Scientist: What is the target here, and where does the binder sit on it?

Colleague: It's a protein-tyrosine-phosphatase from *Neptunomonas*, an enzyme class that removes phosphate groups from tyrosines; the sequence may be just one domain. The site is mostly loops: M23, E24 and I26, then V56 to S63, then K87, D103, and D139 to F142. One helical stretch adds P105, V106 and K109, and another adds R28. So it mixes greasy patches with charged residues of both signs.

Scientist: And the binder is a nanobody, numbered straight along its chain. Here are the two sequences we start from.

Target: MLRRIFEKVLKSEPESKVLVVCMENICRSPMAEGALKRQLELAGVGTRVKVESAGVIVSAPRSLPDVRAVSVSQTWNIDIRKVRSRKISTEDFFDYDYILAADQPVLNKLIAIKPANAHAVLSLFLTFAGNNEHADLPDPYFGTRAGFETIMDLIGGAAPSIVDRIVQEKLTPKG

Starting binder: QVQLQESGGGLVQAGGSLRLSCAASGNPDAILNVGWYRQAPGKEREFVAAIRALYPDLYADSVKGRFTISRDNAKNTVYLQMNSLKPEDTAVYYCASGGGSYWGQGTQVTVSS

Predicted starting complex, target first:
């Protein structure tokens, strides 16, 4: 049993990688990371796609997510308590297939810093999901819990479409 | 290690002005996203103003038009210019960075009528 577990860990390289990016990596992107991970698990492909999150301007690296983000995610059976904030790096543009921005200002920053030879697909999170009504996940930090609930509704609503698209574009069919 | 130090508080007559400073050390990115908060005796801490990269400055309704937040990157310092001060503005003022991970020790502002 231990040998089989060890072999699975050594052999489990994901077929695709997704990075969700907001400003500080303490609210929107941790919630989105958690939601995508849960949706991937529900779709039976949780070990085949890696999801992480980062921020474009991170004033306090390695910070815990905002307590309201944690609380609201928990009501969706999503646990983000292990996420630690980090700044996006140049290497991320080579390591990830998709980099999904929370809003247009973040996307503009990502476009400005992406290396010319990197192949990561940059998009708005909601646009990637095919949501034409809402382009942005608004920054909820200076608002109330209701703002976090609204963001979680948008993220949760988008996650199935995002996962379906990644499966279609990047995963080899099984069987 | 990030450290934040507020200064510029004091006693001022109603209608007067003060400028608070929040100087950061340890991490040059610490001043990119900074919030000012205040706490009056017996009250909960409340948001005052924020300066953030990529987004417009934010102000609490109670201070809009009277307070102005700004940043000096060369001095690694954020400022809160407080004009038309009222007795209700009396509080200890704190700056915070990193989504609340780093806080200053606070500076007392007392507005006499």
């Amino acid at each position: 049993m231990l040998r089989r577990i060890f072999e699975k860990v050594l052999k489990s390289e994901p077929e695709s990688k997704v990075l969700v990016v907001c400003m500080e990596n303490i609210c929107r992107s941790p919630m989105a990371e958690g939601a995508l991970k849960r949706q991937l698990e529900l779709a039976g492909v949780g070990t085949r796609v890696k999801v992480e999150s980062a921020g474009v301007i991170v004033s306090a690296p390695r910070s815990l997510p905002d307590v309201r983000a944690v609380s609201v995610s928990q009501t969706w059976n999503i646990d983000i308590r292990k996420v630690r904030s980090r700044k996006i790096s140049t290497e991320d543009f080579f390591d990830y297939d998709y980099i999904l921005a929370a809003d247009q200002p973040v996307l503009n920053k990502l476009i400005a810093i992406k290396p010319a030879n990197a192949h990561a697909v940059l998009s708005l999170f909601l646009t990637f999901a095919g949501n034409n009504e809402h382009a942005d996940l608004p920054d909820p930090y200076f608002g109330t819990r209701a703002g976090f609930e609204t963001i979680m509704d948008l993220i949760g609503g988008a996650a199935p479409s995002i996962v379906d698209r990644i499966v279609q574009e990047k995963l080899t069919p099984k069987g | 290690q990030v450290q934040l130090q507020e200064s510029g508080g004091g006693l001022v007559q109603a209608g007067g002005s003060l400028r608070l400073s929040c100087a950061a050390s340890g991490n040059p990115d610490a001043i990119l996203n900074v919030g000012w908060y205040r706490q009056a005796p017996g009250k909960e801490r409340e948001f005052v103003a924020a300066i953030r990269a990529l987004y417009p400055d934010l102000y609490a309704d109670s201070v809009k038009g009277r307070f102005t937040i700004s940043r000096d990157n060369a001095k690694n310092t954020v400022y809160l210019q407080m004009n038309s001060l009222k007795p209700e503005d009396t509080a200890v003022y704190y700056c915070a960075s990193g989504g609340g991970s780093y806080w200053g020790q606070g500076t007392q502002v007392t507005v006499s009528s």

Colleague: One caution first: the structures and binding effects we discuss are all computed, and none has been measured in a laboratory. In the starting model, all three binding loops, the CDRs, touch the target. CDR1 uses N27, D29, L32 and N33, CDR2 runs from A50 to L58, and CDR3 adds G98, S101 and Y102. F47 in the framework helps too.

Scientist: Step 1 is A53I, in CDR2. Is binding lost with A53I?

Colleague: Yes, predicted binding declines, so the starting design stays the running best. A53 is a small side chain resting on the target's I57. I53 keeps that contact and also reaches M23. On contacts alone that looks like a gain, so they don't explain the decline. Perhaps the extra bulk costs something the contacts don't show.

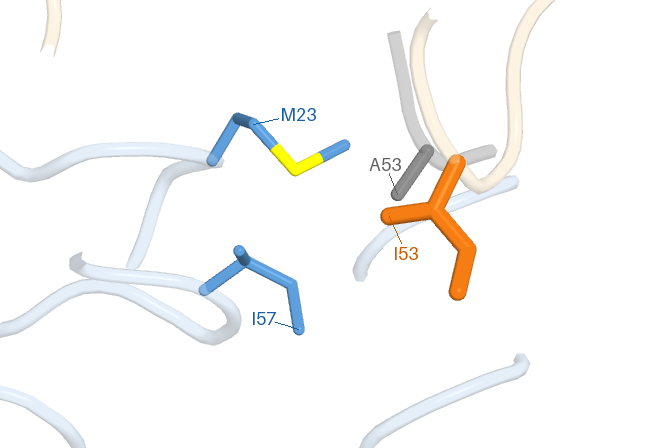
A53I, with the old side chain in gray, the new one in orange and the target's M23 and I57 in blue. In every panel, a dashed line is a polar contact in that particular model; the text counts only contacts that most of the models share.

Scientist: Step 2 is Y55T, also in CDR2. Would you keep the Y55T variant or drop it?

Colleague: Drop it; predicted binding suffers badly. Y55 does several jobs at once: it lies against the target's M23, D103 and P105, and hydrogen-bonds to R28 and D103. With T55 the model can't settle on a way of docking, so there are no new contacts to trust. Threonine is much smaller and has no aromatic ring, so it probably can't fill that role.

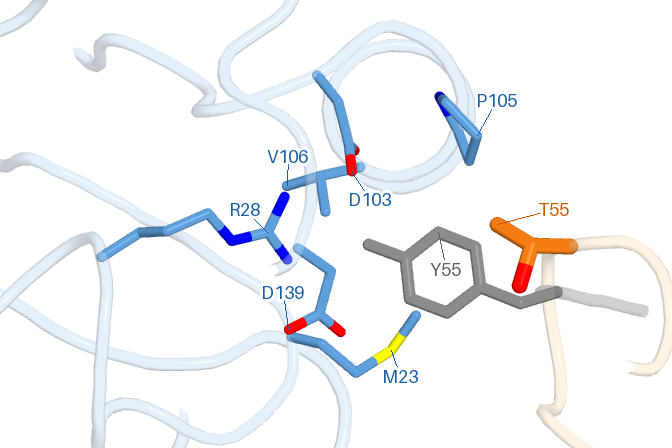
Y55T, shown with the target's M23, R28, D103, P105, V106 and D139.

Scientist: Step 3 turns to CDR1 with D29L. Which direction does binding move?

Colleague: Nowhere, by prediction; it stays about flat, and the running best is unchanged. D29 forms a salt bridge with the target's K87. L29 can't, being uncharged, but it rests on S59 instead, and the backbone of the binder's G100 picks up a hydrogen bond to Y141. Those gains may roughly offset the lost charge pairing.

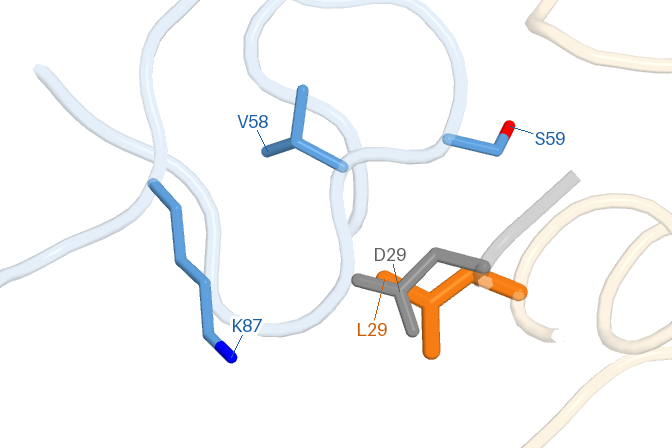
D29L, shown with the target's V58, S59 and K87.

Scientist: Step 4 is G99T, in CDR3. How does the G99T variant stack up against the running best on binding?

Colleague: Ahead of it, by prediction, so G99T is carried forward. G99 has no side chain and makes only faint contact with the target's I26 and Y141. T99 nestles against E24, I26 and S63, and hydrogen-bonds to S63. Elsewhere, the binder's N27 now meets P61, and D29 meets I57 while keeping its salt bridge. A small side chain with both a methyl and a hydroxyl plausibly suits this mixed spot.

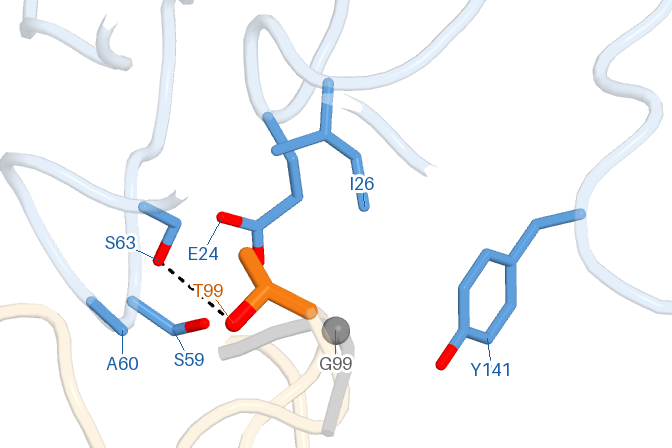
G99T, shown with the target's E24, I26, S59, A60, S63 and Y141.

Scientist: Step 5 goes back to position 29, now with T99 in place: D29W. Is binding lost?

Colleague: Yes, and the predicted drop is large. D29W is not kept. D29 pairs with the target's K87 and leans on I57; W29 gives up both and only grazes V58 and S59. N27 and N33 also lose hydrogen bonds to the backbone of V58 and I57, and N27 comes away from P61. T99 gains Y141, which evidently isn't enough. Tryptophan's bulk may be hard to fit here.

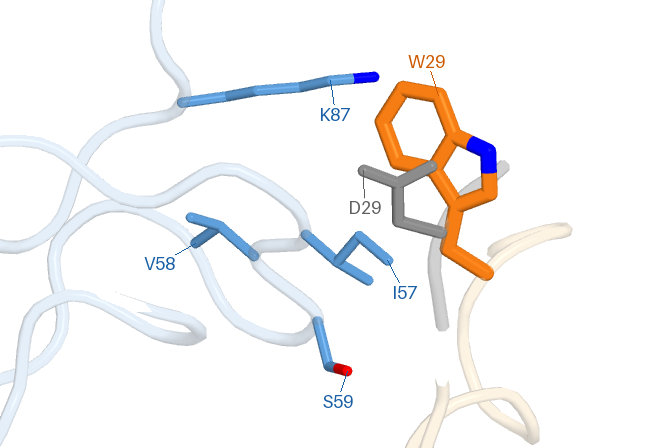
D29W, shown with the target's I57, V58, S59 and K87.

Scientist: Step 6 is R52G, in CDR2. Keep the R52G variant or drop it?

Colleague: Drop it; predicted binding falls sharply. R52 forms a salt bridge with the target's D139 and lies against F142. Glycine has no side chain to do either, and the model finds no docking it can trust. Losing the charge pairing and the aromatic contact together is the likely reason.

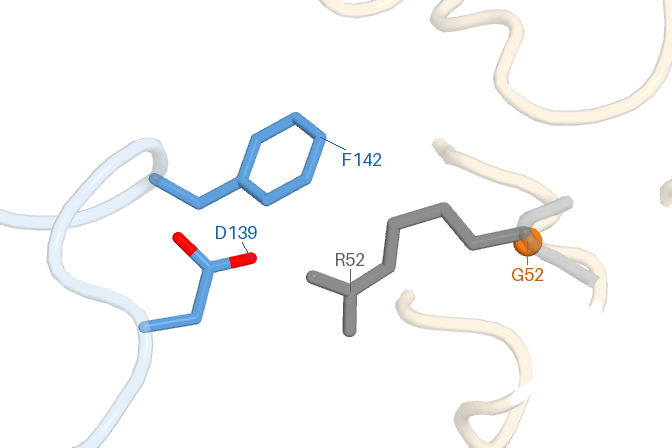
R52G, shown with the target's D139 and F142.

Scientist: Step 7 is Y55N, at the position where threonine was tried. Which direction does binding move?

Colleague: Steeply downward, in the prediction, so Y55 stays. N55 is polar, but it only brushes the target's M23 and P105, and the hydrogen bonds to R28 and D103 are gone. The loss spreads: R52 no longer pairs with D139, D29 leaves I57, and N33 loses its bond to the I57 backbone. Like threonine, asparagine is smaller than tyrosine and lacks its ring, which probably matters most.

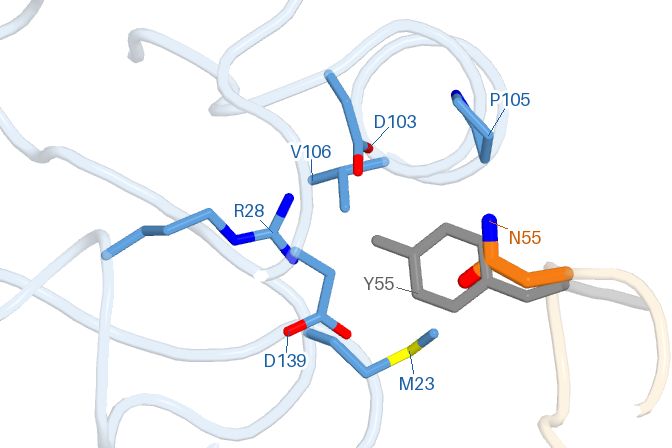
Y55N, shown with the target's M23, R28, D103, P105, V106 and D139.

Scientist: Step 8 is L54F, next door in CDR2. How does it compare with the running best on binding?

Colleague: Far behind it, by prediction, and L54 remains. In the running best, L54 sits among the target's M23, I57, P105, V106 and K109. F54 holds on to M23, I57 and K109 but loses P105 and V106. Contacts by N27, N33 and A53 disappear as well. Phenylalanine is just as greasy, so the trouble is more likely its size or flat ring than its polarity.

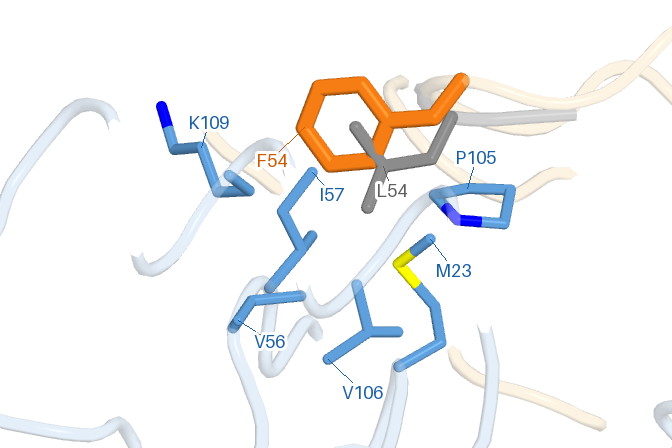
L54F, shown with the target's M23, V56, I57, P105, V106 and K109.

Scientist: Step 9 is L54N, at the same position. Is binding lost with that one?

Colleague: Yes, heavily, according to the prediction, and L54 stays again. The model offers no dependable docking for N54, so its contacts can't be read. Asparagine is close to leucine in size but polar, and that is probably a poor match for a mostly greasy pocket.

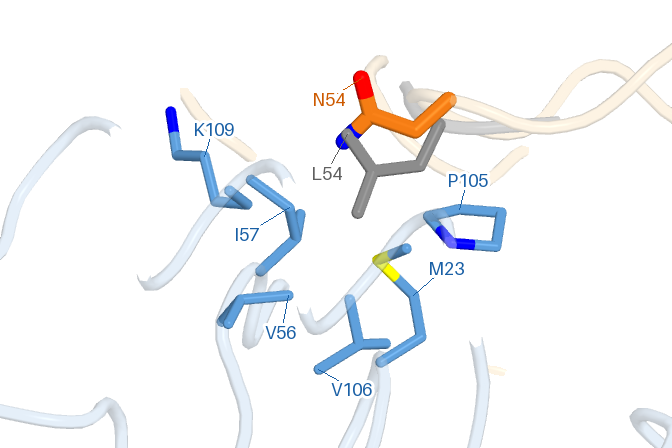
L54N, shown with the target's M23, V56, I57, P105, V106 and K109.

Scientist: Step 10 is L58D, at the far end of CDR2. Would you keep the L58D variant or drop it?

Colleague: Drop it; predicted binding gets worse, though not as drastically as with the changes at L54. L58 rests on the target's F142, while D58 hardly meets it. A53 also loses its contact with I57. A charged side chain is likely a weak partner for an aromatic ring.

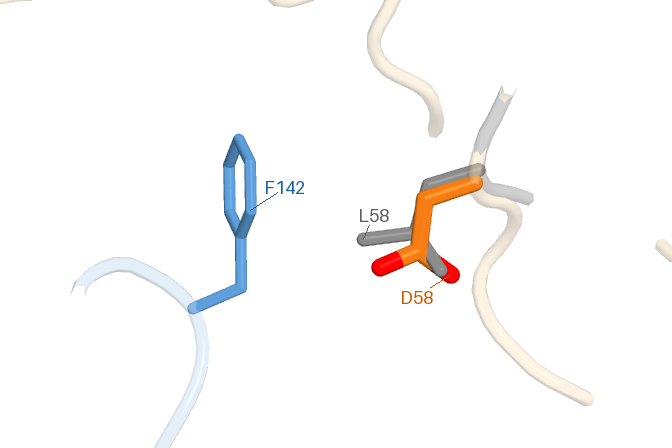
L58D, shown with the target's F142.

Scientist: Step 11 is another mutation at position 29, D29P. Which direction does binding move?

Colleague: Far downward, by prediction, so D29 stays in the running best. P29 makes no steady contact with the target, so the salt bridge to K87 and the contact with I57 both go. N27 loses its hydrogen bonds to the backbone of V58 and S59, and its contact with P61. Proline is uncharged and rigid, which may disturb the loop around it.

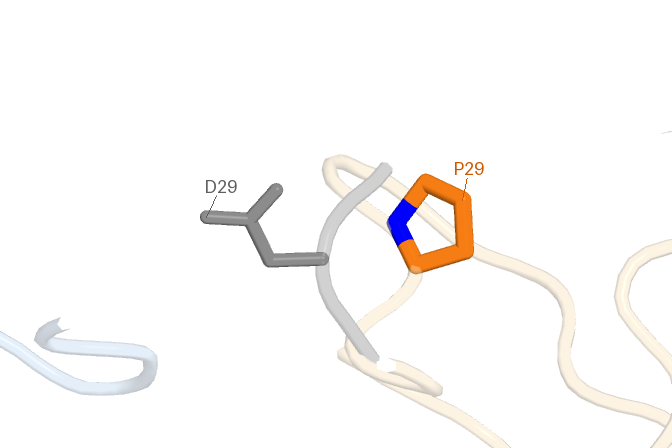
D29P, with the old binder laid onto the new pose; no target residue is close enough to be drawn.

Scientist: Step 12 is L54Y. How does the L54Y variant stack up against the running best?

Colleague: Well behind it, in the prediction, so leucine holds its place. Y54 touches the target's M23, I57 and K109, and even adds a hydrogen bond to K109. But it misses P105 and V106, just as F54 does, and contacts by N27, D29 and N33 drop out. One new hydrogen bond doesn't make up for that, and a large ring again seems a poor fit.

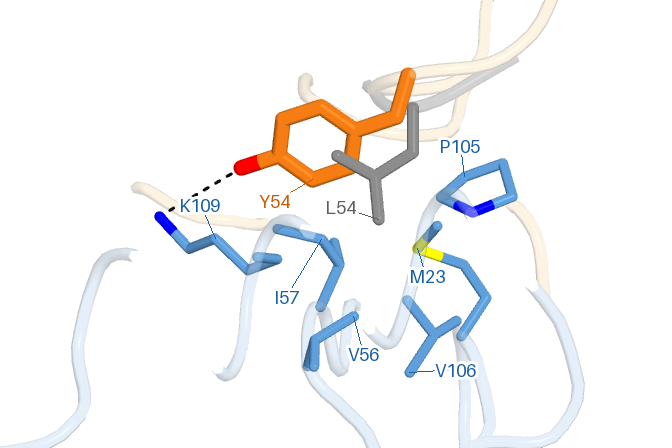
L54Y, shown with the target's M23, V56, I57, P105, V106 and K109.

Scientist: Step 13 is N33M, in CDR1. Is binding lost with N33M?

Colleague: Yes, the model predicts a large loss, and N33 is kept. N33 hydrogen-bonds to the target's E24 and to the backbone of I57, and also rests on M23 and E24. M33 still rests on those two and adds F142, but its side chain can't replace the hydrogen bonds. N27 and D29 lose contacts too. Here the polar group seems to count for more than extra greasy surface.

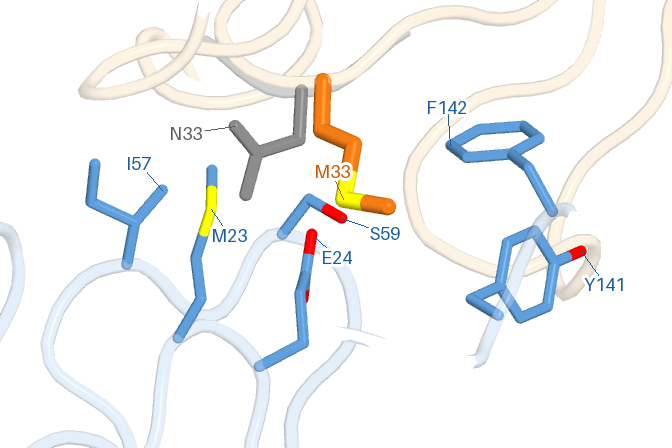
N33M, shown with the target's M23, E24, I57, S59, Y141 and F142.

Scientist: Step 14 is T99F, at the CDR3 position changed in step 4. Keep it or drop it?

Colleague: Drop it; predicted binding is worse, so T99 stays. F99 still meets the target's E24 and I26, and gains Y141, including a hydrogen bond from its own backbone. It loses S63 altogether, both the contact and the hydrogen bond. N27, N33 and L54 each give up a contact as well. Phenylalanine has no hydroxyl to offer S63, which may be part of the reason.

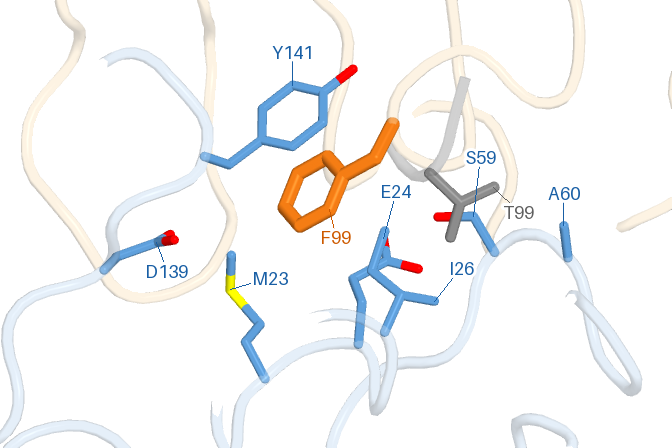
T99F, shown with the target's M23, E24, I26, S59, A60, D139 and Y141.

Scientist: Step 15 is L32M, in CDR1. Which direction does binding move?

Colleague: Upward, by prediction, so L32M joins G99T in the running best. The contacts don't say why: L32 rests on the target's I57, and so does M32. Methionine is also greasy but more flexible, so it may settle there a little better, though that is only a guess.

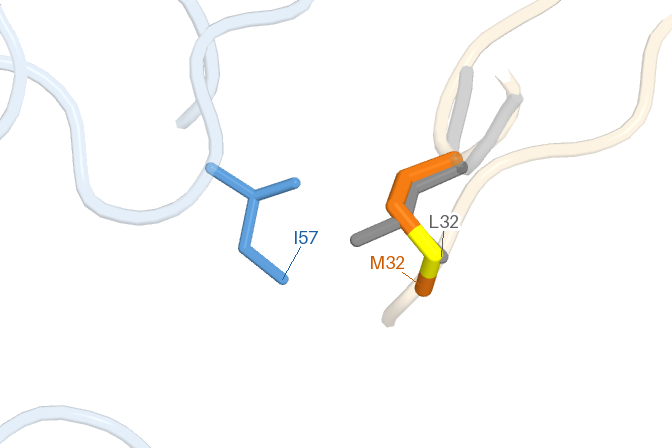
L32M, shown with the target's I57.

Scientist: That was the last step. Where does the design end up?

Colleague: The best design is the start plus two mutations, G99T and L32M. Its predicted binding is far better than the start's, and its modelled interface is confident.

Final binder: QVQLQESGGGLVQAGGSLRLSCAASGNPDAIMNVGWYRQAPGKEREFVAAIRALYPDLYADSVKGRFTISRDNAKNTVYLQMNSLKPEDTAVYYCASGTGSYWGQGTQVTVSS

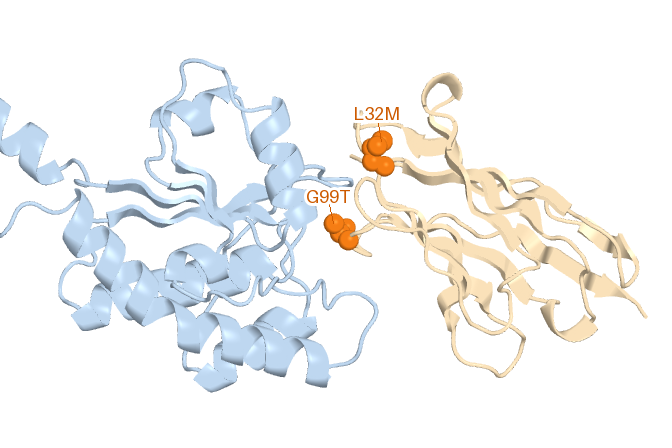
The whole final complex, with the target in pale blue, the binder in pale orange, and the side chains that differ from the start as orange spheres.

Scientist: So what does this target want from a binder?

Colleague: The predictions favor a CDR2 that stays close to what it was. Position 55 wants tyrosine, for its ring and its hydrogen bonds to R28 and D103; the smaller T and N both fail badly. Position 54 wants leucine, greasy but not bulky: F and Y lose P105 and V106, and polar N does no better. R52 should keep its charge for D139, position 58 should stay greasy against F142, and A53 is best left small.

Scientist: And the other two loops?

Colleague: In CDR1, N33 should keep its hydrogen bonds to E24 and the I57 backbone. Position 32 wants a greasy side chain on I57, with methionine predicted to beat leucine. Position 29 is less clear. Aspartate pairs with K87, yet leucine came out level, so the charge isn't strictly required. But leucine was tried before T99 was in place, while W and P, both far worse, were tried after it. I'd keep aspartate and avoid those two. In CDR3, position 99 favors threonine, which reaches S63, over bare glycine or bulky phenylalanine.

Scientist: Is there a general habit to take from this?

Colleague: Don't judge a mutation by the contacts it adds. A53I, L54Y and T99F each gain something and still come out worse, while L32M improves with no new contact at all.